Designing a nanobody against the toxin YoeB

The target is the bacterial toxin YoeB: MMEIKELRDDLKLYLKKHNLLKKYNKAKGLFENNPLHPSLNTEILEPKHRLIYSFRIDIQYRAIFLYIDDNEIEIIAITNHYK

The starting nanobody, numbered sequentially along the chain like the target: EVQLVESGGGLVQPGGSLRLSCAASGFTFKYLPMSWVRQAPGKGLEWVAVIVVFLDVTDYVDSVKGRFTISRDNAKKSLYLQMNSLRAEDTAVYYCARGLRVYEDDTIDILVRGQGTLVTVSS

The two are predicted to dock like this:
């Protein structure tokens, strides 16, 4: 089972400010159960060898992440630029 | 305990081929990206190839595109690098790697790698 590391405080505040906490928690649950869940549209970002990924929070926002261990990822940014 | 063991290196003439193997143990092999990196004599680490199976992604450094192929066998927990049309500049110690990060300045950080296997391309 994949685990998302607890968000940095600045990212929590960002999600709260933009009314995204509920949507993020839903996306997190989907991701931790299946990173390839269709609603997440999980992608690898260019350049691919840097191993930076994203999944969708809603129509406008994506979480940017990388792997930190076998079954653990860290969210490093939230972007307001949808695919 | 995570372990990676590379093999298959050797001395080969320019234009020749080698197949490197990496035996993996101690982790769930199929989910994490795996990479090959190399270190030429007196040089730093260079990323060579990556495979991310769950997204069906492979990619290569430009200098080896069309010549090298990364692959994996989940049942054998093995990673491979098929190297064709070898050149003198491919001479290096080759490592398989797990948890590779490549920063914007091309600095490489590796969580786990093996001891490496030497490839020498020379007449």
């Amino acid at each position: 089972m994949m685990e998302i590391k607890e968000l940095r405080d600045d990212l929590k505040l960002y999600l709260k400010k933009h009314n995204l906490l509920k949507k993020y928690n839903k996306a997190k649950g989907l991701f931790e159960n299946n990173p390839l869940h269709p609603s997440l549209n999980t992608e690898i970002l260019e350049p691919k060898h840097r191993l930076i990924y994203s999944f969708r929070i809603d129509i406008q926002y994506r979480a940017i992440f990388l792997y930190i261990d076998d079954n653990e990822i860290e969210i490093i940014a939230i972007t307001n630029h949808y695919k | 305990e995570v372990q990676l063991v590379e093999s298959g290196g050797g001395l080969v003439q320019p234009g020749g081929s080698l197949r490197l193997s990496c035996a993996a143990s101690g982790f769930t092999f199929k989910y994490l990206p795996m990479s090959w990196v190399r270190q030429a004599p007196g040089k730093g680490l260079e990323w060579v190839a990556v495979i991310v199976v769950f997204l069906d992604v492979t990619d290569y450094v430009d200098s080896v595109k069309g010549r090298f192929t990364i692959s994996r066998d989940n049942a054998k927990k093995s990673l491979y690098l098929q190297m064709n049309s070898l050149r003198a500049e491919d001479t290096a110690v080759y490592y398989c790697a797990r948890g590779l990060r490549v920063y914007e300045d091309d600095t490489i950080d590796i969580l786990v790698r093996g001891q490496g296997t030497l490839v020498t391309v020379s007449s």

All effects on binding described here, and the structures behind them, are computed predictions rather than laboratory measurements.

Trial 1 makes the substitutions M34L/F54G, and predicted binding stays about the same. Position 34, in CDR1, has no lasting contact with the target as either residue. In CDR2, F54 rests against target L36, which glycine only grazes. Binder Y31 and L55 now meet L36, perhaps making up for the missing ring, although L55 leaves target I44. The starting design remains the running best.

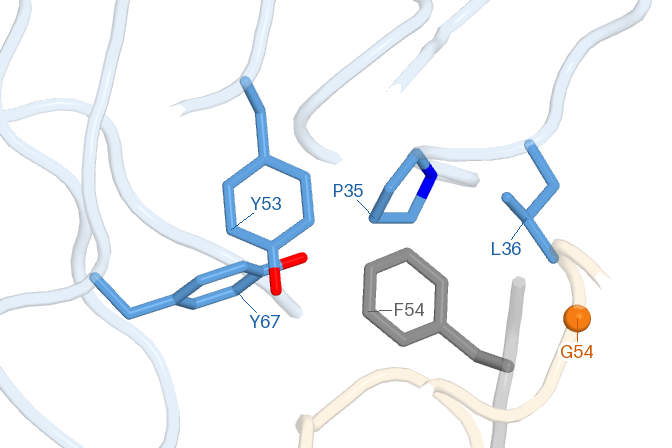
F54G, with the old side chain in gray, the new residue in orange and target P35, L36, Y53 and Y67 in blue. Only one of the repeated predictions is pictured each time, with dashes for its possible hydrogen bonds; the text goes by what most predictions agree on, which may be fewer bonds.

Trial 2, V102I in CDR3, leaves the modelled interaction essentially unchanged and is not kept. The valine lies against target H49 and R50. Isoleucine adds one carbon, but the variant cannot be placed reliably on the target, so its contacts are unknown.

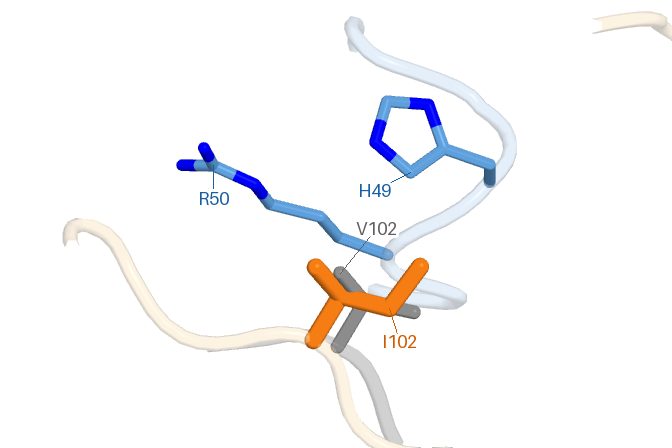
V102I beside target H49 and R50.

Trial 3 introduces T28S in CDR1, giving neither a better nor a poorer predicted binder. Neither residue is in regular contact with the target here, so losing a methyl group plausibly matters little. Threonine stays.

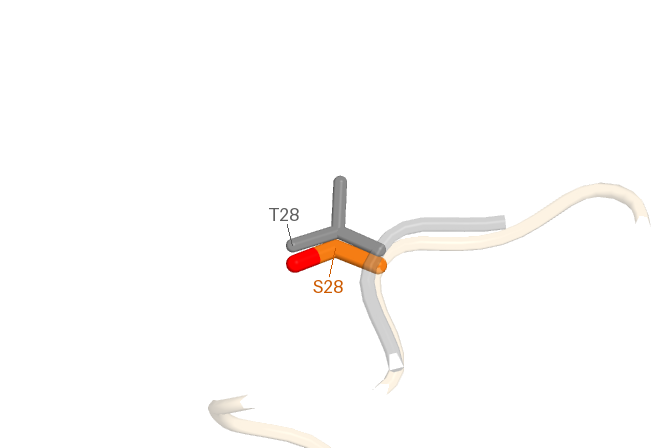
T28S, with no target residue near enough to draw.

With P33G in CDR1, trial 4 is predicted to bind far more tightly. Proline sits against target L51, whereas glycine only brushes L51 and Y53. The gains appear elsewhere: binder Y31 meets target Y67, binder V50 meets target H49, and binder V52 meets target Y53. Removing the rigid proline ring may give CDR1 and CDR2 the room or flexibility to settle onto these aromatic side chains. This design becomes the running best.

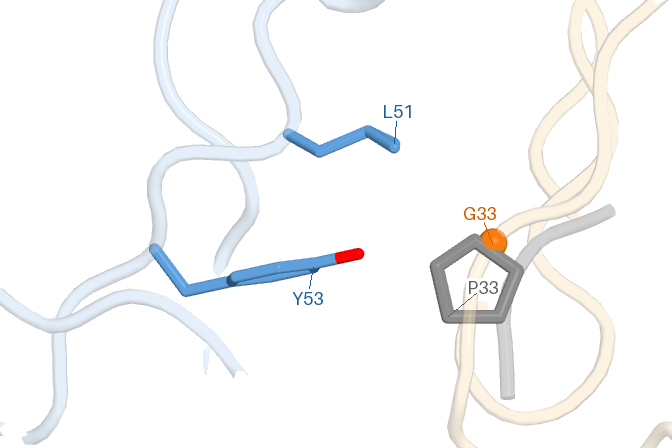
P33G with target L51 and Y53.

Trial 5 combines V50A/L100I, and the modelled interaction gets much weaker. In the running best, V50 in CDR2 leans on target H49, while L100 in CDR3 skims target H49, R50 and L51. Alanine may be too short to reach the histidine, or isoleucine's branch near the backbone may fit badly. The variant has no dependable pose to support either idea, and both substitutions are dropped.

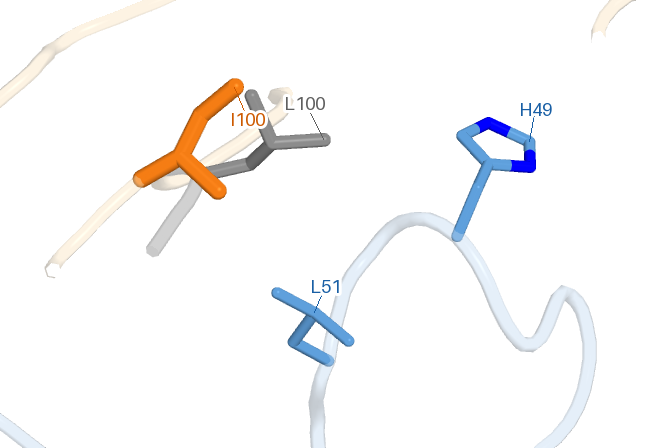
L100I near target H49 and L51.

Trial 6, L32H in CDR1, yields a poorer predicted binder. Histidine keeps leucine's contacts with target Y67 and D70 and adds hydrogen bonds to the D70 side chain and backbone. Binder Y31 also gains a backbone hydrogen bond to Y67. However, Y31 loses its packing against target P35 and Y67, and binder V52 parts from target Y53. The new polar bonds apparently do not repay the lost packing, and leucine stays.

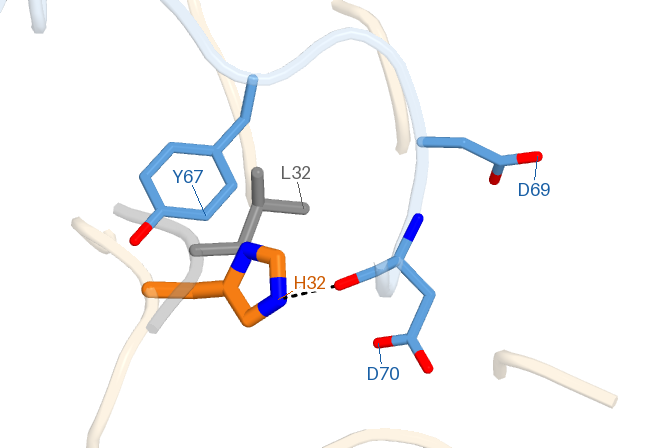
L32H with target Y67, D69 and D70.

In trial 7, F54Y in CDR2 makes the modelled interaction stronger. Phenylalanine contacts target L36, Y53 and Y67. Tyrosine keeps L36 and Y67 and adds a hydrogen bond to the latter. Elsewhere, binder K30 gains a backbone hydrogen bond to target D70, while binder L55 loses target I44. The added hydroxyl probably helps because a target tyrosine offers a polar partner as well as a ring to lie against. F54Y joins P33G in the running best.

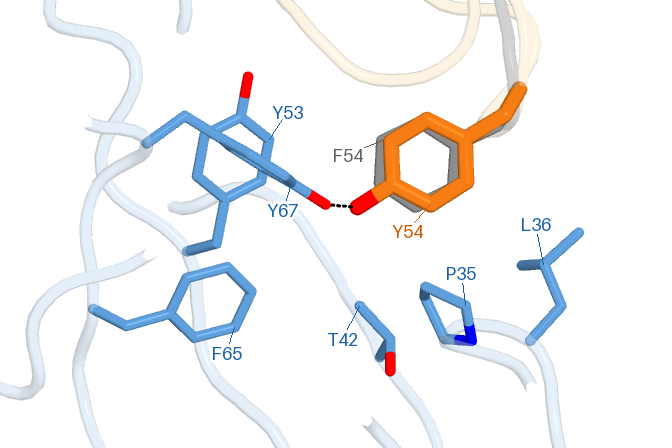
F54Y among target P35, L36, T42, Y53, F65 and Y67.

Trial 8 brings E104Y/L111K into CDR3, and the result is a better predicted binder. E104 only grazes target R50, as L111 does target I68, and neither replacement has a persistent contact. The contacts therefore do not explain the gain. The pair makes the nanobody more positive, which might suit acidic target residues such as D69 and D70, but neither substitution can be credited alone. Both are carried forward.

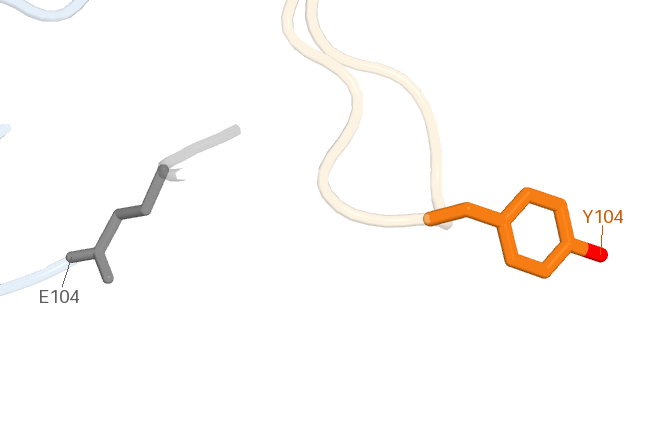
E104Y, with the old binder laid onto the new pose and no target residue near enough to draw.

Trial 9, Y54R/L55G in CDR2, is predicted to bind far more weakly. It removes the tyrosine that touches target L36 and hydrogen bonds to target Y67, along with the leucine resting on target Y53. A charged arginine and a glycine seem poor partners for this largely nonpolar patch, though the variant's placement is too uncertain to confirm that. The pair is discarded.

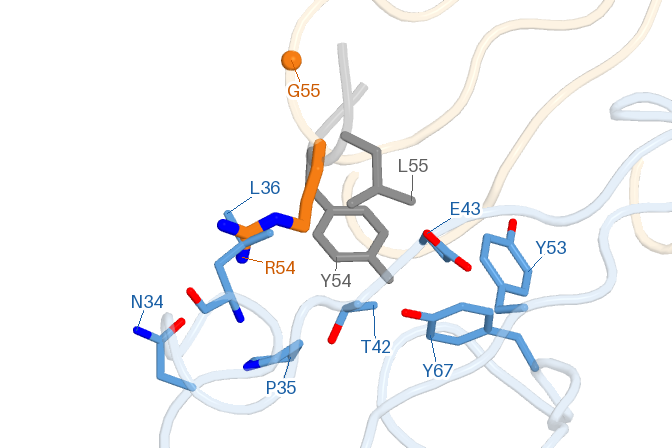
Y54R/L55G laid onto the earlier design's pose, with target residues including L36, Y53 and Y67.

Trial 10 pairs L32K/D59Y and gives a much poorer predicted binder. In CDR1, L32 lies against target Y67, D69 and D70, with a backbone hydrogen bond to D70. In CDR2, D59 touches target K48 but sits near the like charge of target E46. Placing lysine near acids and removing a repulsion both sound helpful, yet no reliable pose emerges. Losing leucine's packing or the aspartate beside K48 could be responsible. Neither substitution is kept.

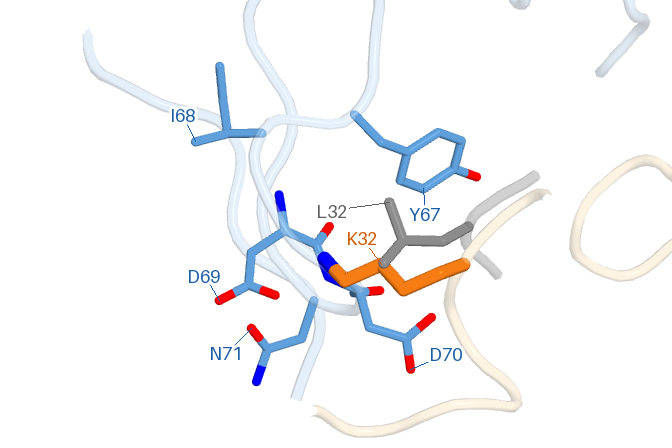
L32K laid onto the earlier design's pose, near target Y67, I68, D69, D70 and N71.

Trial 11 tests G99Y in CDR3, and the modelled interaction weakens. Glycine lightly touches target L51, while the much larger tyrosine finds no stable partner. The hydrogen bond from binder T28 to target D70 also disappears, suggesting that the added bulk disturbs how CDR1 sits. Glycine is retained.

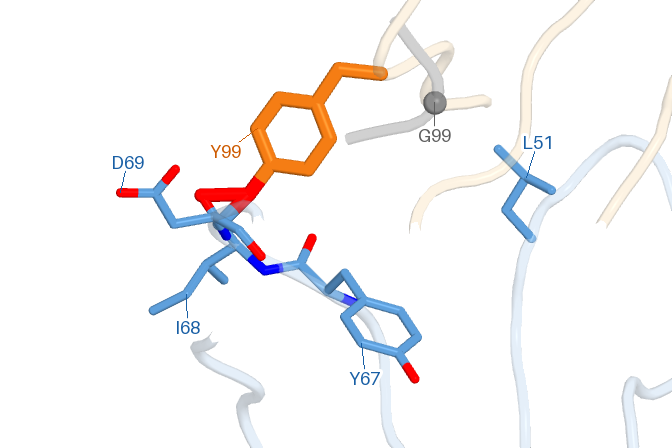
G99Y with target L51, Y67, I68 and D69.

After Y31K in CDR1, the design in trial 12 is predicted to bind much more weakly. Tyrosine spans target M2, P35, Y67 and D70, whereas lysine keeps only M2. The backbone hydrogen bonds from binder residues 30, 31 and 32 to target D70 all vanish. The broad ring probably holds the loop in position for those bonds, a job that a flexible chain fails to do even with a charge opposite to the aspartate's. Y31 stays.

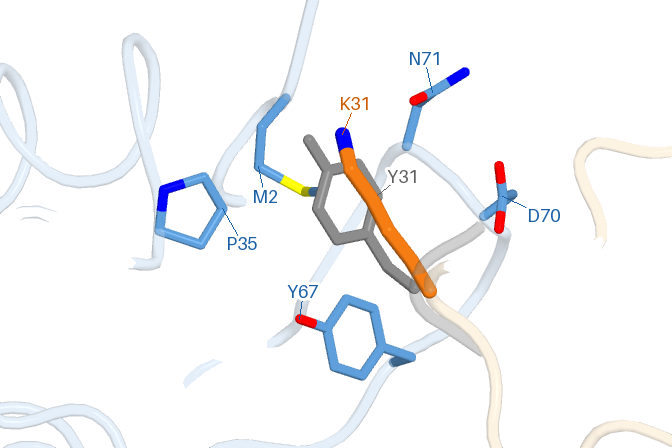
Y31K with target M2, P35, Y67, D70 and N71.

Trial 13, G33P/T107S, produces a far poorer predicted binder and is set aside. Position 107 in CDR3 has no consistent contact either way. The restored proline presses on target L51 and Y67, and binder K111 gains a hydrogen bond to the backbone of target I68. But binder K30 and Y31 lose their backbone bonds to target D70, and Y31 no longer rests against it. Read alongside trial 4, this points to proline keeping CDR1 from its preferred fit.

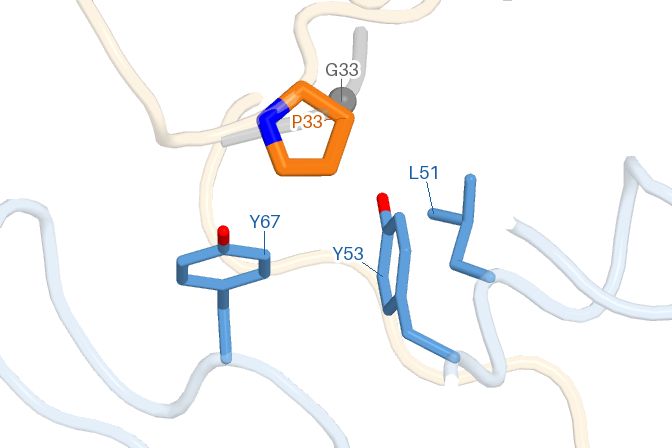
G33P beside target L51, Y53 and Y67.

Trial 14 applies F29D/R98K, and predicted binding is weaker. In CDR1, a phenylalanine that grazes target D70 becomes a negative charge close to that acid. In CDR3, arginine's faint contact with target D69 is lost with lysine. Charge repulsion is a plausible cause, although the two effects cannot be separated. The running best is unchanged.

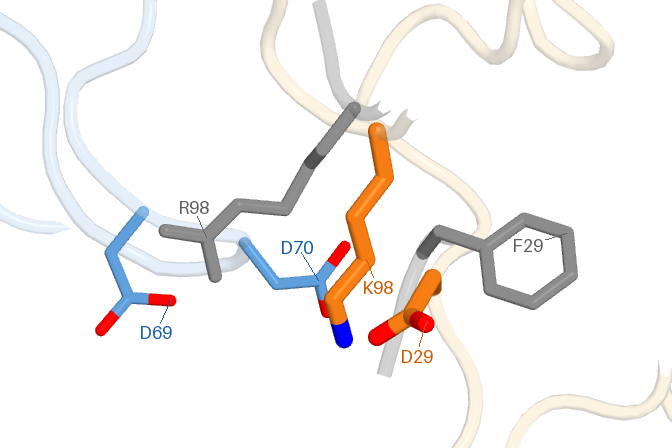
F29D/R98K near target D69 and D70.

In trial 15, Y31F/Y54F makes the modelled interaction weaker. Each ring loses its hydroxyl. F31 retains the tyrosine's contacts, including the backbone bond to target D70. F54 picks up target Y53 but gives up the hydrogen bond to target Y67. Since trial 7 isolates the reverse change, position 54 is the likelier cause, though a cost at 31 is not excluded. Both tyrosines stay.

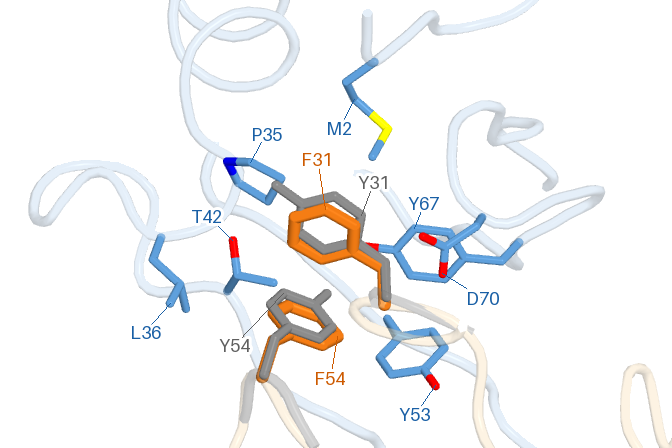
Y31F/Y54F with target residues including M2, P35, L36, Y53, Y67 and D70.

Trial 16, T107E in CDR3, is predicted to bind about as tightly as the running best. Like threonine, glutamate forms no sustained contact with the target, so its charge seems to go unused. It is not adopted.

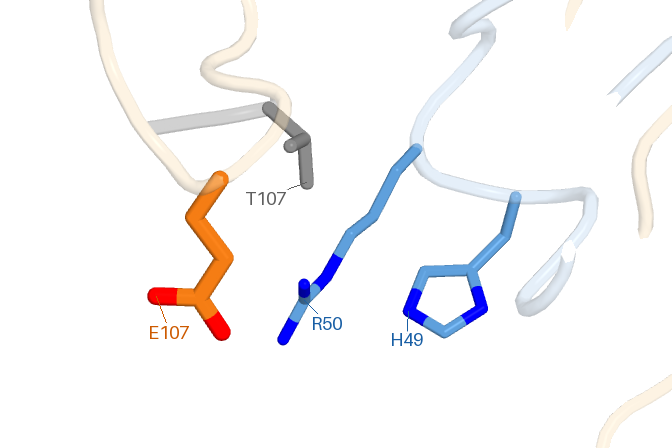
T107E with target H49 and R50.

The best design overall comes from trial 8 and carries P33G/F54Y/E104Y/L111K. It is predicted to bind far more tightly than the starting nanobody, and its interface is modelled with confidence.

Its sequence is: EVQLVESGGGLVQPGGSLRLSCAASGFTFKYLGMSWVRQAPGKGLEWVAVIVVYLDVTDYVDSVKGRFTISRDNAKKSLYLQMNSLRAEDTAVYYCARGLRVYYDDTIDIKVRGQGTLVTVSS

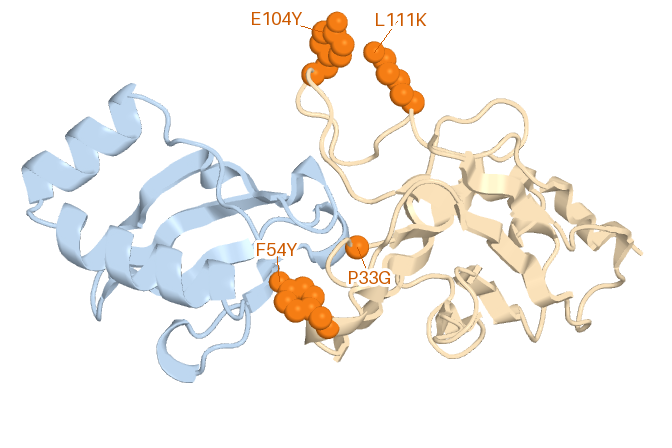
The final complex, with the target in pale blue, the binder in pale orange and the side chains that differ from the start as orange spheres.

The predictions favor a binder built around target Y67 and D70. In CDR1, T28 and the backbone of residues 30 to 32 hydrogen bond to D70. That arrangement appears best supported by an aromatic ring at 31, a nonpolar leucine at 32 and glycine at 33. In CDR2, tyrosine is preferred at 54, where it both covers target L36 and hydrogen bonds to Y67.

Hydrophobic side chains supply most of the remaining interface: binder W47 and V50 on target H49, L55 on target Y53, V57 on target I44, and L100 on target I68. In CDR3, the predictions favor glycine over tyrosine at 99, and Y104 with K111 as a pair, while position 107 tolerates glutamate.

They disfavor proline at 33, lysine at 31 and histidine at 32. On the less direct evidence of paired substitutions, it also seems best to avoid an acid beside target D70 and to preserve the nonpolar bulk at binder positions 50, 54 and 55. An extra hydrogen bond appears to improve predicted binding when the main packing around it survives.